# Designing a minibinder against GTPase Obg

The target is the Obg domain of GTPase Obg from Mycolicibacterium paratuberculosis.

Target sequence: PRFVDRVVIHARAGSGGNGCASVHREKFKPLGGPDGGNGGRGGSIVFVVDPQVHTLLDFHFHPHISAPSGKQGMGNNRDGAAGADLEVKVPDGTVVLDENGRLLADLVGAGTRFEAAAGGRGGLGNAALASRARKAPGFALLGEPGETRELTLELKTV

Starting binder sequence: MLKEMPNPEEFYDSAEEAREVFKETKEKLEEFFKDKMGEWAKKVLKEFDELKDKIVKKLEEKEKQ

Co-folded model of the target and the binder:
């Protein structure tokens, strides 16, 4: 076909938020123990087929897309909020290829969804890592980086 | 990949106690990663083992004095 619309985009999913490493500090109370909460998950990038979208033109102007990261955990067992998924509308019939030209998805039908880049997992806080005796390791996990992808989108017209 | 608190060896009474806590912590990390053991998970586990060895060594040195 002479009218194949094709664009390379760079998708960055959100990272997970960092876990918190904290201990309750009011007086010397061993029962307070580790109280660091988990980070929230990062947002994923999700393609969604929308029949009202007919071209890849917006991607030619805006080839870098990103989803928000999760928020860090806090003391007092408070987890960080998850990052919102970024829903990116694509035409019916959009084909997604990886950087090696391998087919990842052929998106057909209104509302078809495809996770293009996964958000990173939130890091575990020291409360989640504590032993059965409520002894914490001296650390928490940082959040997992979100996926970054170089993707080719193709739209074939008949 | 790990956020350390200051002076983490101070959280343990002995090298033996630290080893027990780190064993339980490692089991939790492995459970957390069991469905997706990717490059990030492997780096976390490596850094965890390095931190464990550092803390245990410090505690063993104190126990010899």
């Amino acid at each position: 076909p002479r009218f194949v619309d094709r664009v390379v985009i760079h998708a960055r999913a959100g990272s997970g938020g960092n876990g918190c490493a904290s201990v309750h500090r009011e007086k010397f109370k061993p029962l307070g123990g580790p109280d660091g909460g988990n980070g929230g998950r990062g947002g994923s990038i999700v393609f969604v087929v929308d029949p009202q979208v007919h071209t890849l033109l917006d991607f030619h102007f805006h080839p870098h897309i990103s989803a928000p990261s999760g928020k860090q955990g806090m003391g007092n067992n408070r987890d960080g909020a998850a990052g919102a998924d970024l829903e990116v509308k694509v035409p019916d019939g959009t084909v997604v290829l990886d950087e090696n030209g391998r087919l990842l998805a052929d998106l057909v039908g209104a509302g078809t969804r495809f996770e293009a880049a996964a958000g990173g997992r939130g890091g575990l806080g020291n409360a989640a890592l504590a032993s059965r005796a409520r002894k914490a390791p001296g650390f928490a996990l940082l959040g997992e980086p979100g996926e970054t992808r170089e993707l080719t989108l193709e739209l074939k017209t008949v | 990949m790990l956020k350390e608190m200051p002076n983490p060896e101070e959280f343990y009474d002995s090298a033996e106690e630290a080893r027990e806590v780190f064993k339980e912590t490692k089991e939790k990390l492995e459970e957390f990663f069991k469905d997706k053991m990717g490059e990030w998970a492997k780096k976390v586990l490596k850094e965890f083992d390095e931190l464990k060895d550092k803390i245990v060594k410090k505690l063993e040195e104190k126990e010899k004095q």

All structures here are computed, and each replacement's effect is inferred from those predictions rather than measured.

## Trial 1: M5L

Problem: Does M5L compromise recognition of the target?

Solution: No, predicted recognition is unaffected. In a binder loop, M5 rests against target A21, S22, V23 and G138. The shorter leucine loses S22 and V23 but keeps the backbone hydrogen bond to G138, which may matter more than reach. The starting design remains the parent.

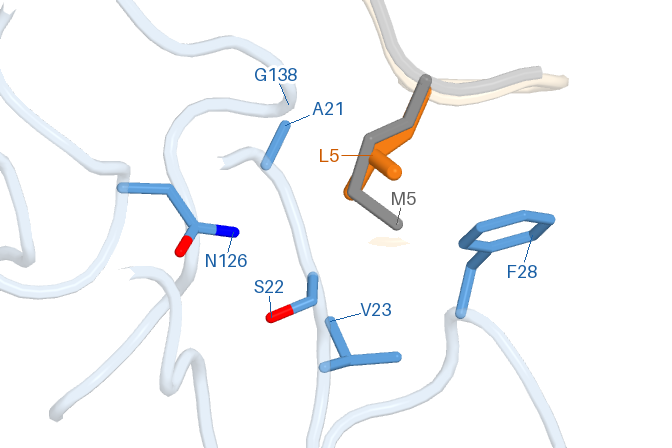
M5L beside target A21, S22, V23 and G138, with the old side chain gray, the new one orange and target residues blue. Dashes in these pictures mark polar contacts in a single prediction; some don't hold up in repeat predictions, and the text doesn't count them.

## Trial 2: E17Y, T25I and K28V

Problem: Do E17Y, T25I and K28V, in the binder's first helix, help or hurt?

Solution: Neither, in the prediction. Y17 trades a salt bridge for packing against target K135. I25 keeps target P137 and swaps L129 for F139, while V28 loses lysine's hydrogen bond to the target A130 backbone. New packing may offset the lost polar contacts. The parent stays.

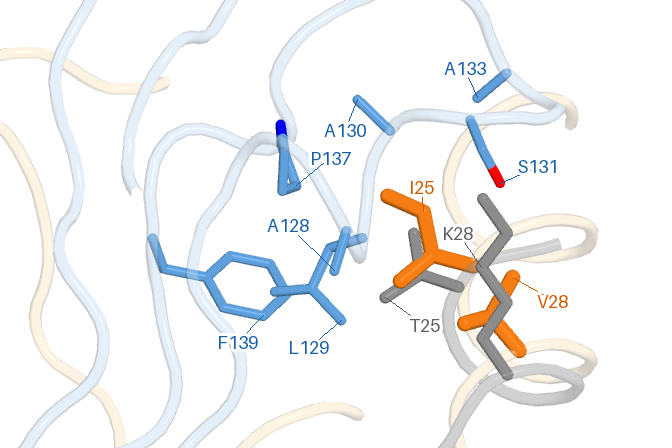
T25I and K28V near target L129, A130, P137 and F139.

## Trial 3: Y12F, F33E and K36P

Problem: Is complex formation favoured or disfavoured by Y12F, F33E and K36P?

Solution: Disfavoured, the model predicts. F12 settles against target P137, and E33 replaces packing on target R121 with a salt bridge. Proline, however, loses all of K36's contacts: packing and a backbone hydrogen bond with R121, and a salt bridge with target E144. That loss is a plausible cause, though not isolated. All three are dropped.

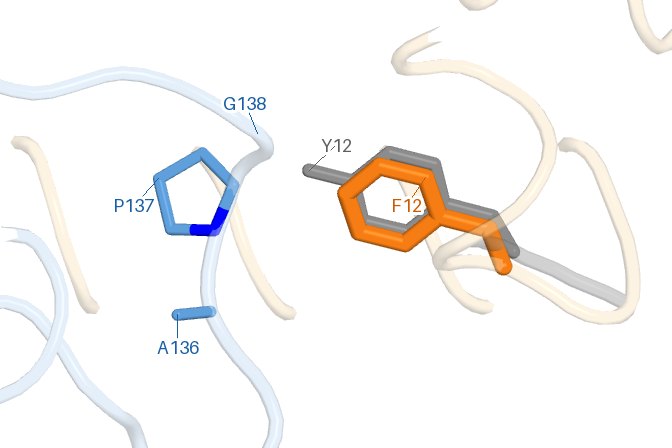
Y12F beside target A136, P137 and G138.

## Trial 4: F32M

Problem: Does the binder bind the target better with F32M?

Solution: No, predicted binding is worse. From the first helix, F32 lies against target R121, L124 and L141, and its backbone hydrogen-bonds to R121. Methionine keeps only L124, and binder K36 also loses R121 and E144. A broad, rigid ring seems to support this region better than a flexible chain, so F32 stays.

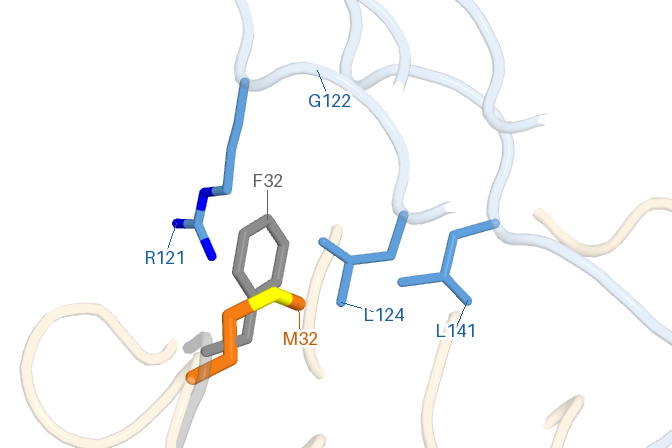
F32M among target R121, G122, L124 and L141.

## Trial 5: F11L, E17Y and F32D

Problem: Do F11L, E17Y and F32D compromise recognition?

Solution: Yes, predicted recognition is severely compromised. The model cannot place the binder reliably, so the new contacts are unknown. In the parent, F11 touches target G138 and E17 pairs with target K135. F32D is the natural suspect, putting a small, charged group where a ring meets two target leucines, but the others may contribute. None is kept.

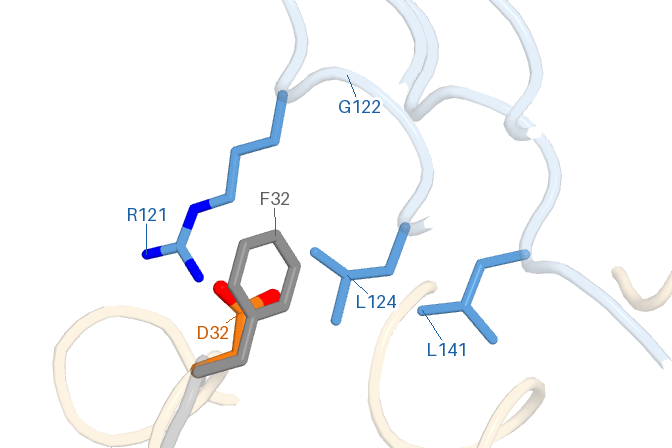
The F32D site with target R121, G122, L124 and L141.

## Trial 6: F11Q, F33I and K36I

Problem: Do F11Q, F33I and K36I help or hurt?

Solution: They are predicted to hurt. Q11 gives up packing on target G138 and only grazes the surface, while I33 loses target R121. I36 still touches R121 but lacks the hydrogen bond to it and the salt bridge to target E144. Any of these losses could matter, and the parent is retained.

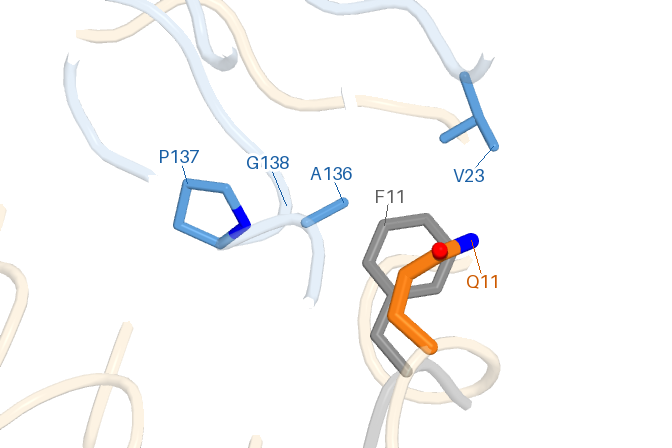
F11Q near target V23, A136, P137 and G138.

## Trial 7: E24A

Problem: Is complex formation favoured or disfavoured by E24A?

Solution: Neither; predicted formation is unaffected. In the first helix, E24 leans on target S131 and hydrogen-bonds to the target R132 backbone. Alanine merely brushes S131, while binder F11, V21 and F22 gain packing elsewhere. The glutamate's contacts appear dispensable, but without a gain the parent stays.

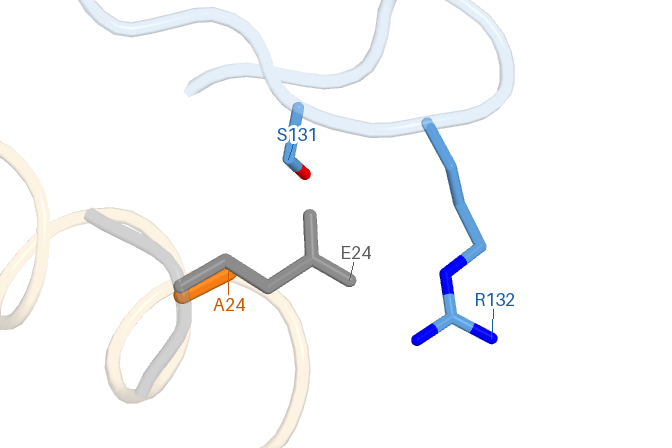
E24A beside target S131 and R132.

## Trial 8: W40E

Problem: Does the binder bind better with W40E?

Solution: No, it is predicted to bind far worse, with no dependable bound arrangement. W40, in the second helix, spreads across target G143, E144 and P145. Glutamate removes that large surface and would bring a negative charge near E144; either could explain the result. W40 stays.

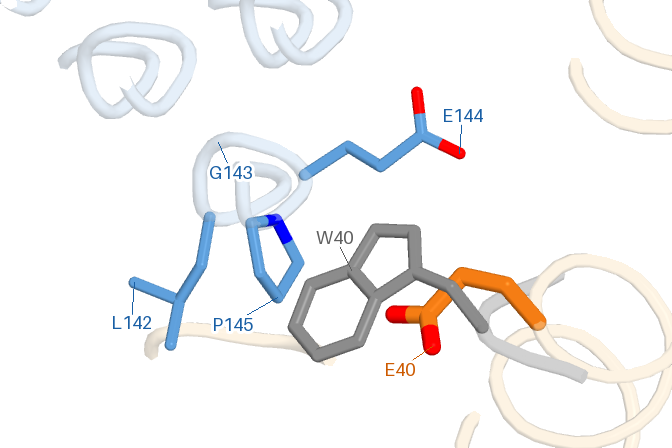
The W40E site with target L142, G143, E144 and P145.

## Trial 9: Y12F

Problem: Does Y12F alone compromise recognition?

Solution: No, computed recognition is unaffected. Y12, in a binder loop, skims target A136, P137 and G138; without the hydroxyl, the ring packs against P137. This points to F33E, K36P or both as the trouble in trial 3. The parent is unchanged.

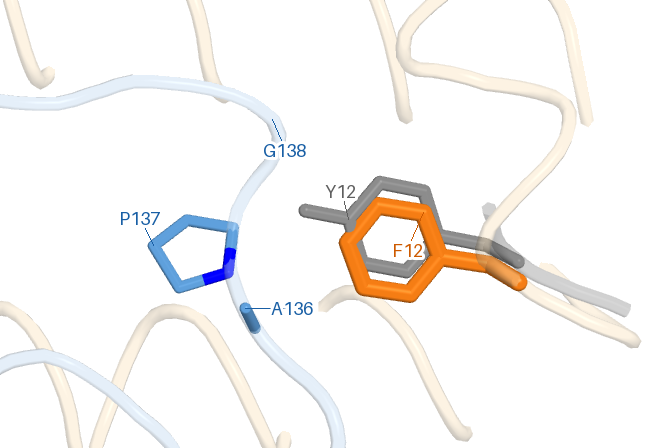
Y12F near target A136, P137 and G138.

## Trial 10: M5F, E17L and F22M

Problem: Do M5F, E17L and F22M help or hurt?

Solution: They hurt, by prediction. F5 loses target S22 and V23, L17 swaps the salt bridge with target K135 for packing, and M22 gains packing on target F139. Elsewhere, binder L29 loses target L141 and binder K36 stops packing on target R121. Similar contact changes at positions 5 and 17 were tolerated earlier, so the cause is unclear. All three are discarded.

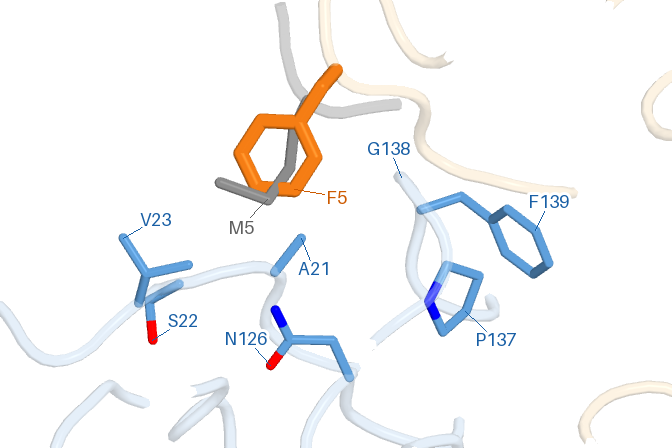
M5F near target A21, S22, V23 and G138.

## Trial 11: L2F

Problem: Is complex formation favoured or disfavoured by L2F?

Solution: Favoured, according to the model. Position 2 sits in the binder's short strand, where leucine and phenylalanine both contact target F139 and L141. The larger ring may cover this hydrophobic patch more fully. Binder P8, F11 and F22 also gain packing, though L29 and K36 lose some. The L2F design becomes the parent.

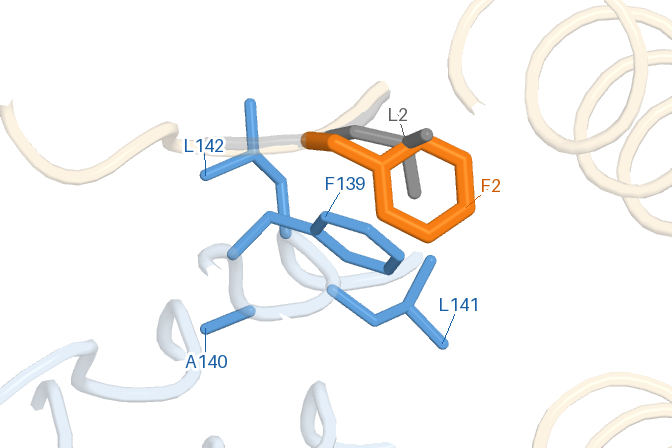
L2F beside target F139, A140, L141 and L142.

## Trial 12: F22R

Problem: Does the binder bind better with F22R?

Solution: No, predicted binding is worse. In this parent, F22 in the first helix packs against target F139. Arginine makes no lasting target contact, and binder Y12 loses hydrogen bonds to the target backbone at A136 and G138. A charged chain probably suits the aromatic surface poorly. F22 stays.

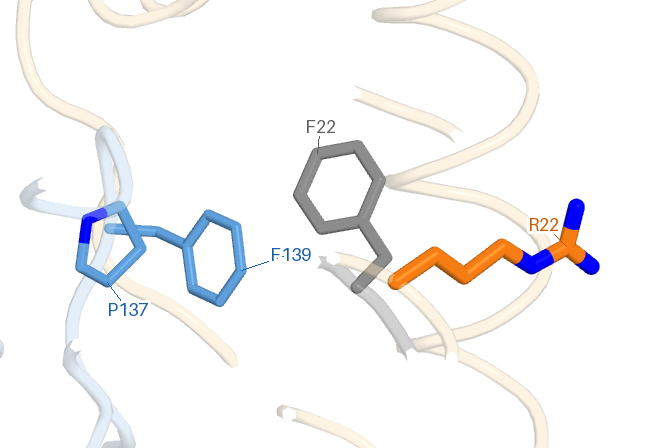
F22R near target P137 and F139.

## Trial 13: P8N, F32Y and G38N

Problem: Do P8N, F32Y and G38N compromise recognition?

Solution: No, predicted recognition improves. N8 keeps proline's packing on target G138 and adds a hydrogen bond to its backbone. Y32 preserves the ring's contacts with target R121, L124 and L141 and hydrogen-bonds to the target G122 backbone. In a loop where glycine made no regular contact, N38 hydrogen-bonds to target R121 and E144. Adding polar partners while preserving packing may explain the gain, though no replacement is isolated. All three enter the parent.

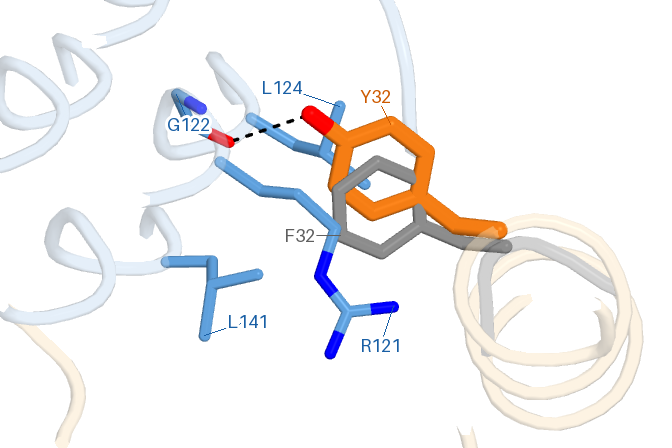
F32Y among target R121, G122, L124 and L141.

## Trial 14: M5L

Problem: Does M5L help or hurt in the current parent?

Solution: Neither, the model suggests. As before, leucine loses target S22 and V23 while keeping A21 and the backbone bond to G138. Methionine's extra reach seems optional in both settings. M5 stays.

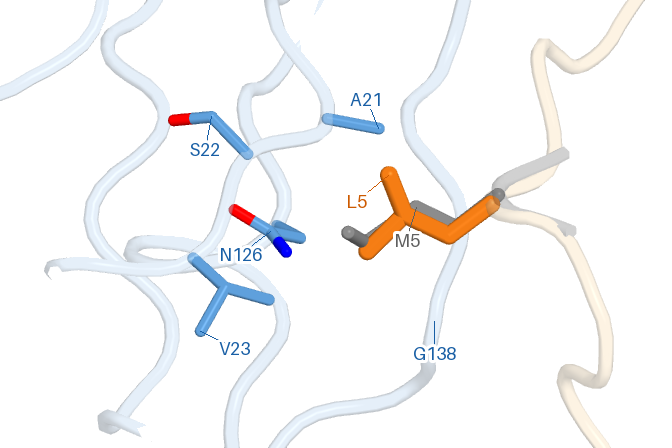
M5L near target A21, S22, V23 and G138.

## Trial 15: N8P

Problem: Is complex formation favoured or disfavoured by N8P?

Solution: Neither; computed formation is unaffected. Restoring proline removes the hydrogen bond to target G138 and leaves only a glancing contact. The gain in trial 13 therefore probably comes from F32Y, G38N or both. The parent keeps N8.

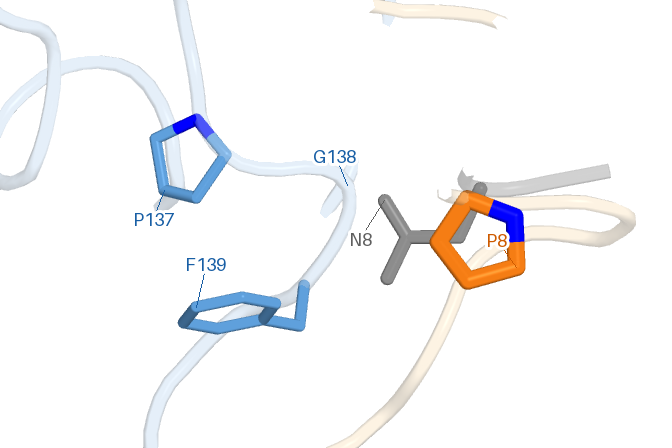
N8P beside target P137, G138 and F139.

## Trial 16: T25S

Problem: Does the binder bind better with T25S?

Solution: Yes, it is predicted to bind better. In the first helix, both residues hydrogen-bond to the target L129 backbone, but serine packs on target F139 instead of L129. Binder K28 gains packing on target A130, while binder F2 loses target F139 and binder V21 loses target K135. Removing a methyl group may let the helix settle differently, though these mixed changes give no clear explanation. T25S is kept.

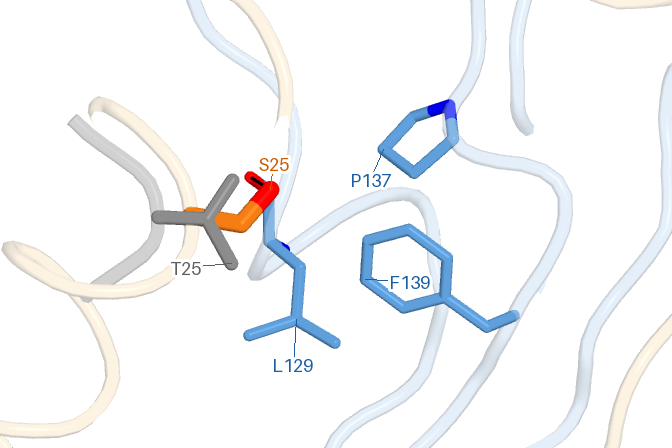
T25S near target L129, P137 and F139.

## The final design

The best design carries L2F, P8N, T25S, F32Y and G38N. It is predicted to bind far better than the starting design, with a confidently modelled interface.

Final binder sequence: MFKEMPNNEEFYDSAEEAREVFKESKEKLEEYFKDKMNEWAKKVLKEFDELKDKIVKKLEEKEKQ

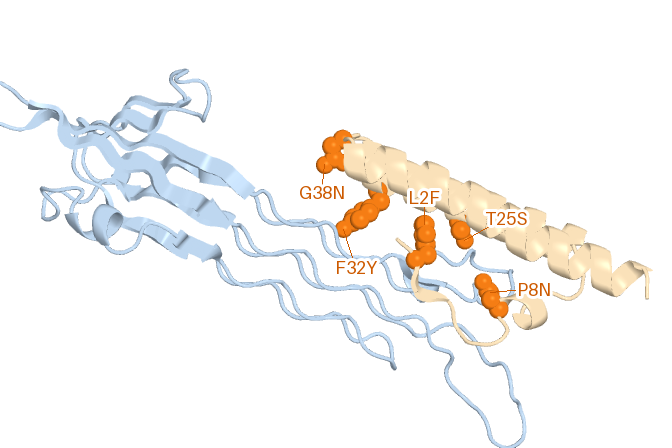
The whole final complex, with the target pale blue, the binder pale orange and side chains that differ from the start as orange spheres.

## What this target wants from a binder

The predictions favor a hydrophobic face over the target's F139 to L141 strand. Binder F22, F48 and L51 cover F139, while F2, F33 and V44 meet L141; at position 2, phenylalanine beats leucine. Binder M1, K3 and M5 add backbone hydrogen bonds to target L142, A140 and G138, though these bonds are never directly tested.

Large aromatic side chains are favored at binder position 32, against target R121, L124 and L141, and at position 40, across target G143 to P145. Nearby, the preferred design has polar partners for the target: Y32 for G122, K36 for R121, and N38 for R121 and E144. At binder position 25, serine is favored over threonine, keeping the hydrogen bond to target L129 with less bulk.

Binder positions 5, 8, 12 and 24 tolerate the single replacements tried. The predictions argue against losing the ring at 32, putting glutamate at 40 or arginine at 22, and, less certainly, replacing F33 and K36 together.